# Antibody mutations at the surface of a Paenibacillus phage protein

The target is a phage protein from Paenibacillus, possibly a single domain of it. Its site combines an acidic helix, which also exposes a phenylalanine, with an adjoining patch of nonpolar and polar residues. The binder is an antibody Fv, with its heavy and light chains each numbered sequentially.

Target sequence: MGKLTDLDEAIFDYEGEHGRIPEKVIVSIKYFNELIKDPKARQAVILSHDGSLTIMGIPCEKKPKQTEDYIFE

Starting design: VH: EVQLQQSGGELAKPGASVKMSCKSSGYGFEFYEMHWAKQAAGAGLEWIGYINPLNGATAYNAAFKGKATLAADKSSSTAYMAAAALTSEDSAVYYCARFQFAASGYWGQGTTLTVSS VL: DVLMTQAPLTLPVSLGDQASISCRSSQAVIDDDGYTLLEWYLQKPGQSPALLIYKASKRFSGVPDRFSGSGSGTDFTLKISRVEAEDLGVYYCFQKAHVPPTFGGGTKLEIK

In silico complex, binder last:
Amino acid sequence: MGKLTDLDEAIFDYEGEHGRIPEKVIVSIKYFNELIKDPKARQAVILSHDGSLTIMGIPCEKKPKQTEDYIFE
Amino acid sequence: EVQLQQSGGELAKPGASVKMSCKSSGYGFEFYEMHWAKQAAGAGLEWIGYINPLNGATAYNAAFKGKATLAADKSSSTAYMAAAALTSEDSAVYYCARFQFAASGYWGQGTTLTVSS
Amino acid sequence: DVLMTQAPLTLPVSLGDQASISCRSSQAVIDDDGYTLLEWYLQKPGQSPALLIYKASKRFSGVPDRFSGSGSGTDFTLKISRVEAEDLGVYYCFQKAHVPPTFGGGTKLEIK
């Protein structure tokens, strides 16, 4: 199944509920590792030279002990 | 908020060309395909094509190949659709829409094109 | 191309009625990842299409729960449990599982 499609849907639902994109996406290490295997993620996940990470243009942090696949702020 | 603001209505003569715009705000413009649809008066919706603003890739409905040209400018978060060799059959409302993998929830307000002699 | 056929073309109702709109596709509406990417839109006069349902059965945020989508494969249905005046307009199904994405022909919901 497409892990990026699942996250895309969750962002879309957040946009509908809050009227804006999330300011941050916080992901588990496990979810992130599965996400980047999705071929669609190649263009959507950006690691910048300064070490910052974005998914679909949204700032992203990896949180090692997080049990949820992703959390929006 | 996510918004798609389309350019104003157009009047054109047969044989002319037109270029309309769709300015995006509130999201990362280059990470979502921009799709375009046509709706002639009293008719249903017809898909024209899309552009991927990140890499410039496009695809077109066969009915619009040679008629429509799609472009995107990342620096202004603006997508463009040009139409050439206009006829009265090109008279319609043209919509831009932000597509996502799961859903397509954000549409511009439409640009009305009227082609008359 | 995937042909999307809606029925009926015009659906006259009284306020408070249940309404049911059919959409059939010439190919299964399933993408390479196994998602059923079938959407329903309402277009009110003079307005852009507004998303109601995505992934065949998921209500978009803010859409009243009197709207429900169902179906899979080639057969899809939109139901409105109790029609209100604000529900009047033209309903379109839309598939985006296959390129080119395609619209149904529309169903006009109107007062009898």

All structures and binding outcomes here are computed, and none has been measured. Each candidate is built on and compared with the parent, the best design up to that point.

## Heavy CDR-H3 and surrounding loops

Heavy p.Phe101Leu + light p.Ser61Gly is predicted to leave binding about as it is. Heavy Leu101 rests against target Leu4, Thr5, Asp8 and Lys40 as phenylalanine did, and keeps the backbone hydrogen bond to Asp8, suggesting that a ring is not required. Light Gly61 gives up the serine's hydrogen bond to the backbone of target Gly16. The starting design remains the parent.

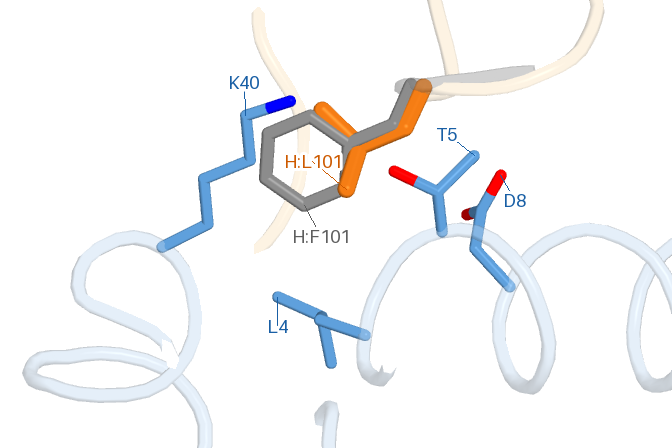
Heavy p.Phe101Leu is shown with target Leu4, Thr5, Asp8 and Lys40, with the old side chain gray, the new one orange and the target blue. Dashes in these pictures mark polar contacts in a single prediction; the description keeps to bonds found in a majority of the models.

Carrying heavy p.Asn52Ser + p.Phe101Asn, the binder forms a predicted interaction that roughly matches the parent's. Heavy Ser52 loses the hydrogen bond to target Gln43, and polar heavy Asn101 retains only its packing on target Thr5 and its backbone bond to Asp8. Light Asp33 loses its salt bridge to target Lys40, while heavy Phe31 picks up target Ala44. These losses appear tolerable, but neither mutation is kept.

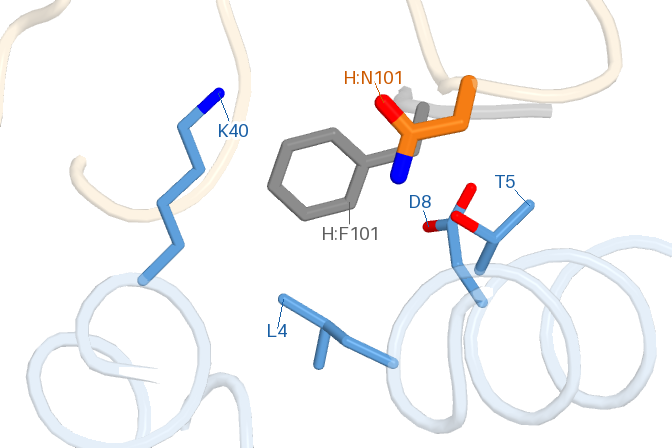
Heavy p.Phe101Asn is shown with target Leu4, Thr5, Asp8 and Lys40.

Binding is evaluated for heavy p.Arg98Gln + light p.Tyr35Trp, which is predicted to hurt it severely. No reliable bound arrangement emerges. In the parent, heavy Arg98 forms a salt bridge with target Glu15, while light Tyr35 lies against target Met1 and Thr5 and hydrogen-bonds to Asp6 and the Gly2 backbone. Glutamine lacks the charge and tryptophan the hydroxyl, so either could be responsible. Both are discarded.

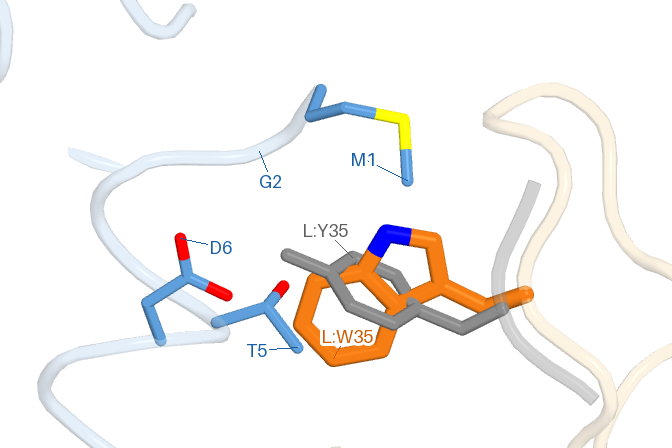
Light p.Tyr35Trp is laid onto the earlier design's pose, with target Met1, Gly2, Thr5 and Asp6.

Heavy p.Phe101Leu + light p.Val99Leu strengthens computed binding. Heavy Leu101 keeps the packing on target Leu4, Thr5 and Asp8 and the backbone bond to Asp8, though it misses Lys40 here. Light position 99 makes no lasting target contact with either side chain, and light Tyr35 adds packing on target Gly2. These small shifts do not explain the gain or assign it to one mutation. This candidate becomes the parent.

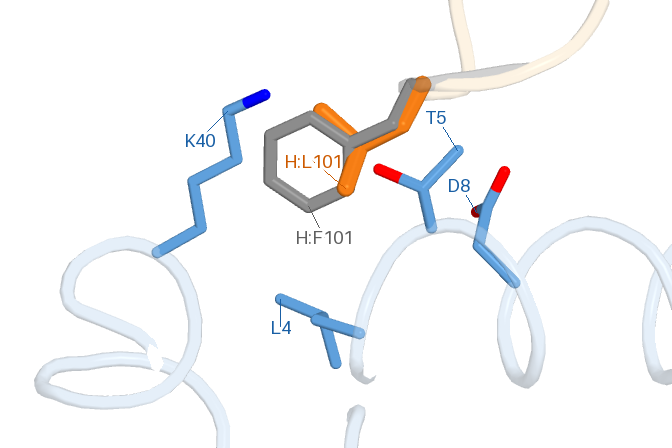
Heavy p.Phe101Leu is shown beside target Leu4, Thr5, Asp8 and Lys40.

With heavy p.Asn52Gln + p.Gln100Arg, the modelled interaction is about as strong as the parent's. Heavy position 52 goes from grazing target Gln43 to no stable contact. Heavy Arg100 preserves the packing on target Asp8 and Phe12 and adds salt bridges to Asp8 and Glu15. However, heavy Ala102 loses its backbone bond to target Asp8, and heavy Tyr106 leaves target Phe12. The new charge pairs may simply replace existing contacts, and the parent stands.

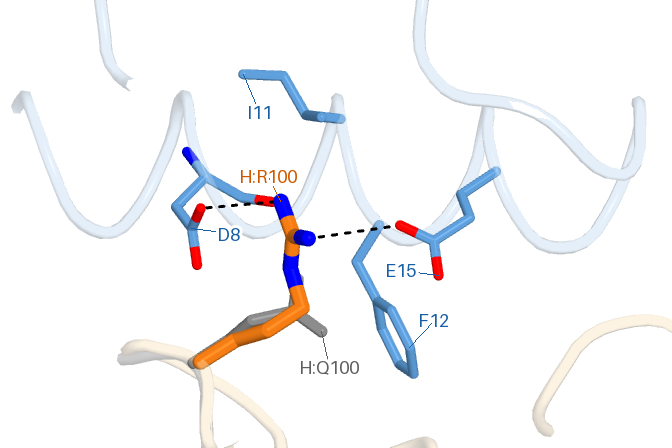
Heavy p.Gln100Arg is shown with target Asp8, Ile11, Phe12 and Glu15.

Evaluation of heavy p.Tyr32Leu + p.Ala102Arg predicts much poorer binding. The complex cannot be modelled with confidence. In the parent, heavy Tyr32 leans on target Met56, and heavy Ala102 sits against target Glu9 with its backbone bonded to Asp8. Arginine complements those acids in charge but may be too large for the space, although the loss of the tyrosine could also contribute. Neither mutation is retained.

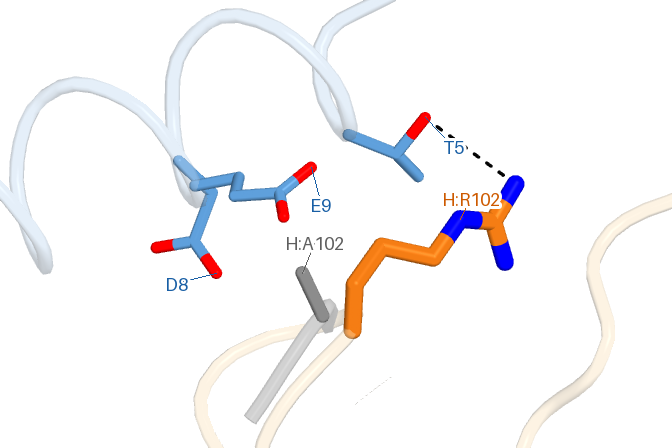
Heavy p.Ala102Arg is shown with target Thr5, Asp8 and Glu9.

## The light chain and the acidic helix

Light p.Asp33Asn + p.Phe60Pro is expected to leave binding essentially unchanged. Neutral light Asn33 still touches target Gly2 but loses the salt bridge to Lys40, and light Pro60 takes over the packing on target Phe12. Hydrogen bonds appear from heavy Tyr106 to target Glu15 and from light Tyr54 to target Glu9, possibly offsetting the lost charge pair. The parent is unchanged.

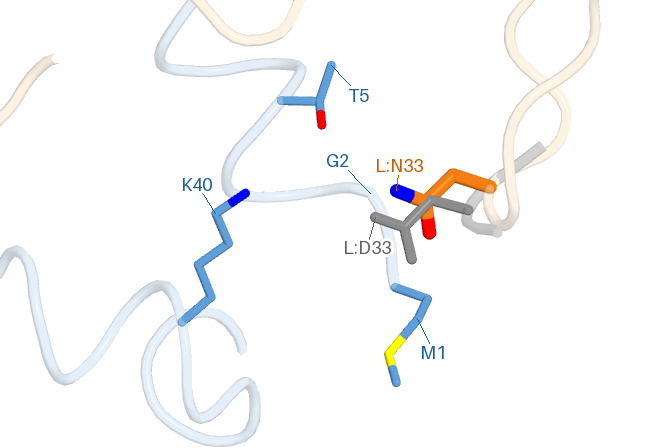
Light p.Asp33Asn is shown with target Met1, Gly2, Thr5 and Lys40.

Carrying light p.Tyr54Lys, the binder is predicted to hold the target about as well as the parent does. This framework tyrosine packs on target Glu9 and Phe12 and hydrogen-bonds to Asp13. Lysine forms salt bridges with both acids and stays against Phe12. Among other shifts, light Lys58 loses its own bridge to target Glu9, so the added charge may be largely redundant. The mutation is not kept.

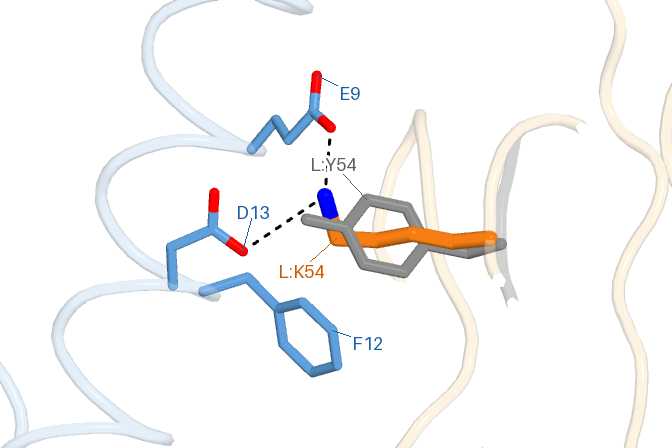
Light p.Tyr54Lys is shown with target Glu9, Phe12 and Asp13.

Heavy p.Tyr106Phe + light p.Lys55Arg neither helps nor hurts binding appreciably in the calculation. Heavy Phe106 covers target Phe12 and Glu15 as tyrosine did, suggesting that the hydroxyl is dispensable. Light Arg55 reproduces the lysine's packing and salt bridge with target Glu9. Both conservative mutations preserve the local chemistry, and neither is carried forward.

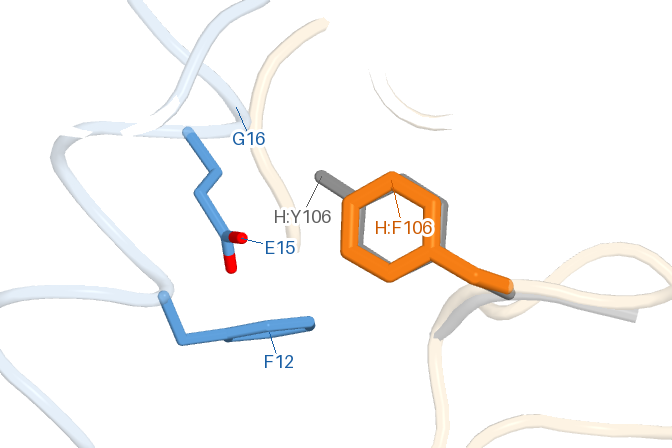
Heavy p.Tyr106Phe is shown with target Phe12, Glu15 and Gly16.

Heavy p.Tyr32Ile + light p.Asp33Glu leaves predicted binding near the parent's level. Heavy Ile32 no longer reaches target Met56. The longer light Glu33 keeps the salt bridge to target Lys40 and adds a hydrogen bond to Thr5, but it also approaches the like charge of Asp38. Gains and losses may cancel, and the parent stays.

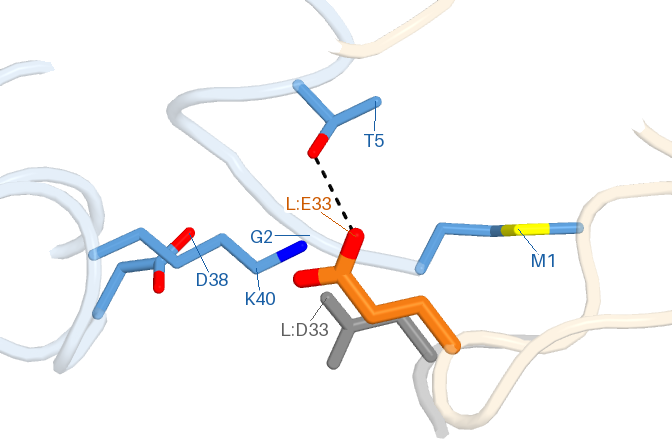
Light p.Asp33Glu is shown with target Met1, Gly2, Thr5, Asp38 and Lys40.

With light p.Phe60His, the binder forms a stronger predicted interaction than the parent. Histidine packs on target Phe12 as phenylalanine did, and heavy Tyr106 gains a hydrogen bond to target Glu15. A more polar side chain may suit the edge of this acidic helix, although the local contacts do not establish why. This candidate becomes the parent.

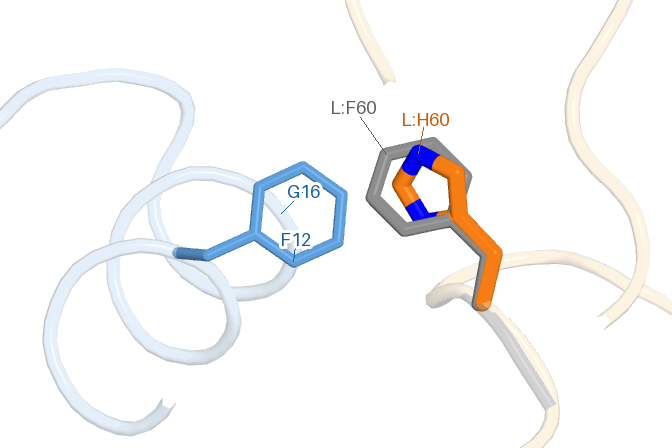
Light p.Phe60His is shown with target Phe12 and Gly16.

## Heavy CDR-H1 and the flanks of the helix

Binding is evaluated for heavy p.Tyr32Trp + p.Leu101Phe, which lowers it sharply in the prediction. Heavy Trp32 still meets target Met56, heavy Phe101 makes the same contacts as leucine, and heavy Tyr27 gains target Ile21. The contacts do not account for the drop. Because earlier designs accommodate Phe101, the bulk of tryptophan is a plausible cause, but it is not tested alone. Both mutations are dropped.

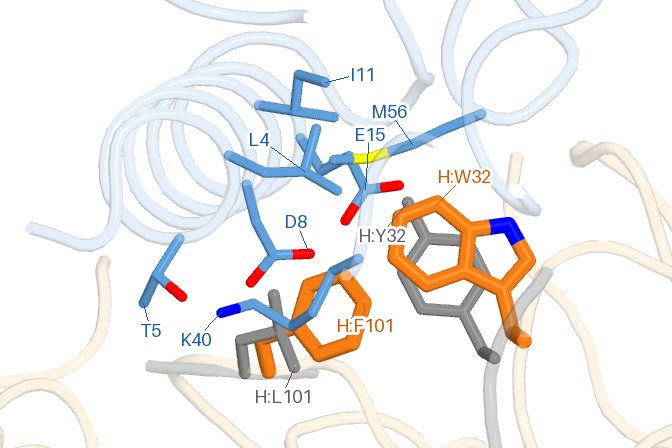
Heavy p.Leu101Phe and p.Tyr32Trp are shown with target Leu4, Thr5, Asp8, Ile11, Glu15, Lys40 and Met56.

Light p.His60Arg is predicted to leave binding much as it is. Arginine also lies against target Phe12 and forms no new salt bridge. Its parity with histidine fits the idea that this position suits a polar side chain that can still pack, without needing a ring. Light His60 is retained.

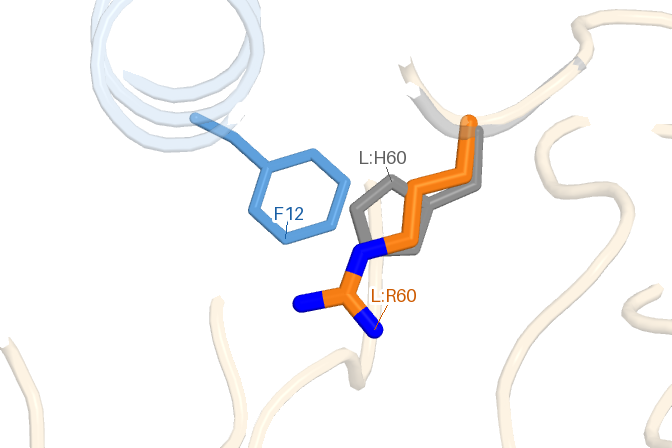
Light p.His60Arg is shown with target Phe12.

Carrying heavy p.Gly28Pro + p.Gln100Ser, the binder has a computed interaction stronger than the parent's. Heavy Pro28 packs on target Ile21 and Gly57, where glycine made no persistent contact, and may also stiffen the loop. Heavy Ser100 trades packing on target Asp8 and Phe12 for a hydrogen bond to Asp8. Heavy Asn55 gains a hydrogen bond to target Gln43, while heavy Tyr106 loses its bond to target Glu15. Credit cannot be divided, and both mutations pass into the new parent.

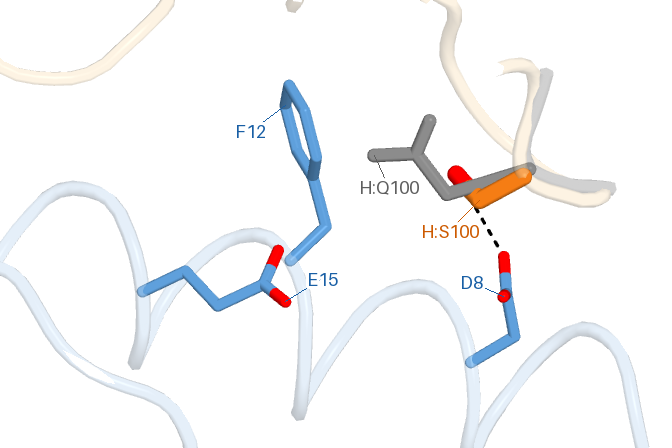
Heavy p.Gln100Ser is shown with target Asp8, Phe12 and Glu15.

Evaluation of heavy p.Gly26Phe predicts little effect on binding. The phenylalanine only brushes target Ile21, as glycine did, although a backbone hydrogen bond appears between heavy Glu1 and target Gly19. The ring probably lies too far out to bury useful surface, and it is not kept.

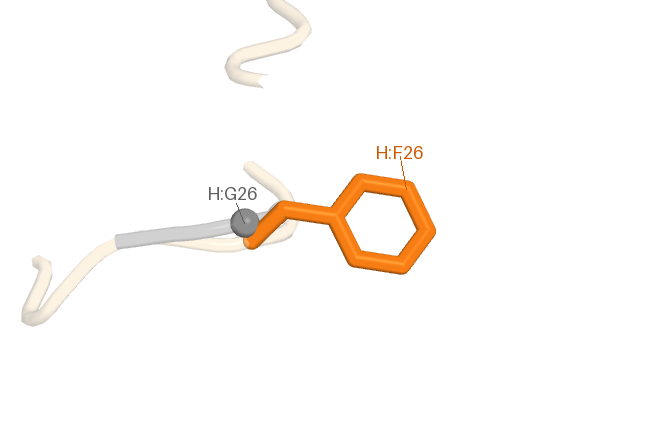
Heavy p.Gly26Phe is shown with no target residue close enough to be drawn.

Heavy p.Phe31Ile + light p.Lys55Arg greatly weakens predicted binding. Heavy Phe31 spans target Ala44, Ile46, Met56 and Gly57, whereas isoleucine reaches only Met56. Heavy Asn55 also loses its bond to target Gln43. Light Arg55 keeps the salt bridge to target Glu9 and was tolerated in an earlier pair, so the loss of the ring is the likelier cause. The parent is retained.

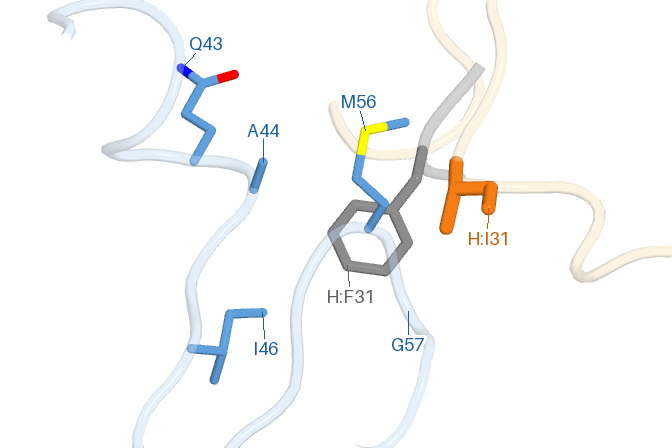
Heavy p.Phe31Ile is shown with target Gln43, Ala44, Ile46, Met56 and Gly57.

## The interface as a whole

The best design carries heavy p.Gly28Pro + p.Gln100Ser + p.Phe101Leu and light p.Phe60His + p.Val99Leu. Its interface is modelled with confidence, and its predicted binding is far stronger than that of the starting design.

Final design: VH: EVQLQQSGGELAKPGASVKMSCKSSGYPFEFYEMHWAKQAAGAGLEWIGYINPLNGATAYNAAFKGKATLAADKSSSTAYMAAAALTSEDSAVYYCARFSLAASGYWGQGTTLTVSS VL: DVLMTQAPLTLPVSLGDQASISCRSSQAVIDDDGYTLLEWYLQKPGQSPALLIYKASKRHSGVPDRFSGSGSGTDFTLKISRVEAEDLGVYYCFQKAHLPPTFGGGTKLEIK

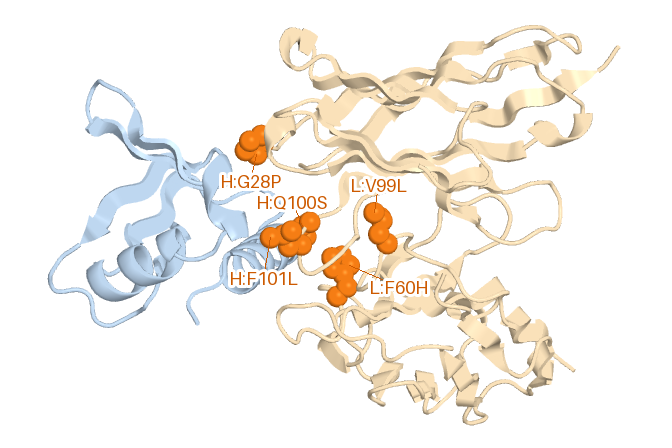
The final complex is shown with the target pale blue, the binder pale orange and the side chains that differ from the start as orange spheres.

On the target's nonpolar patch, the predictions favor an aromatic ring at heavy 31, with heavy Tyr32 on Met56 and heavy Pro28 on Ile21 and Gly57. Against target Asp8, they favor the compact heavy Ser100, Leu101 and Ala102 segment, which bonds through both side chain and backbone. Target Phe12 is enclosed by heavy Ala103 and Tyr106 and light Leu51, Tyr54 and position 60, where histidine or arginine suits it.

The favored design meets the target's acids with heavy Arg98 at Glu15, light Lys55 and Lys58 at Glu9, and light Tyr35 and Tyr54 at Asp6 and Asp13. Further salt bridges bring no clear predicted gain, and the one from light Asp33 to target Lys40 appears dispensable.

The predictions argue against losing the ring at heavy 31, placing tryptophan at heavy 32 or light 35, putting arginine at heavy 102, or neutralizing heavy 98. Each of these warnings comes from a paired mutation and remains an inference.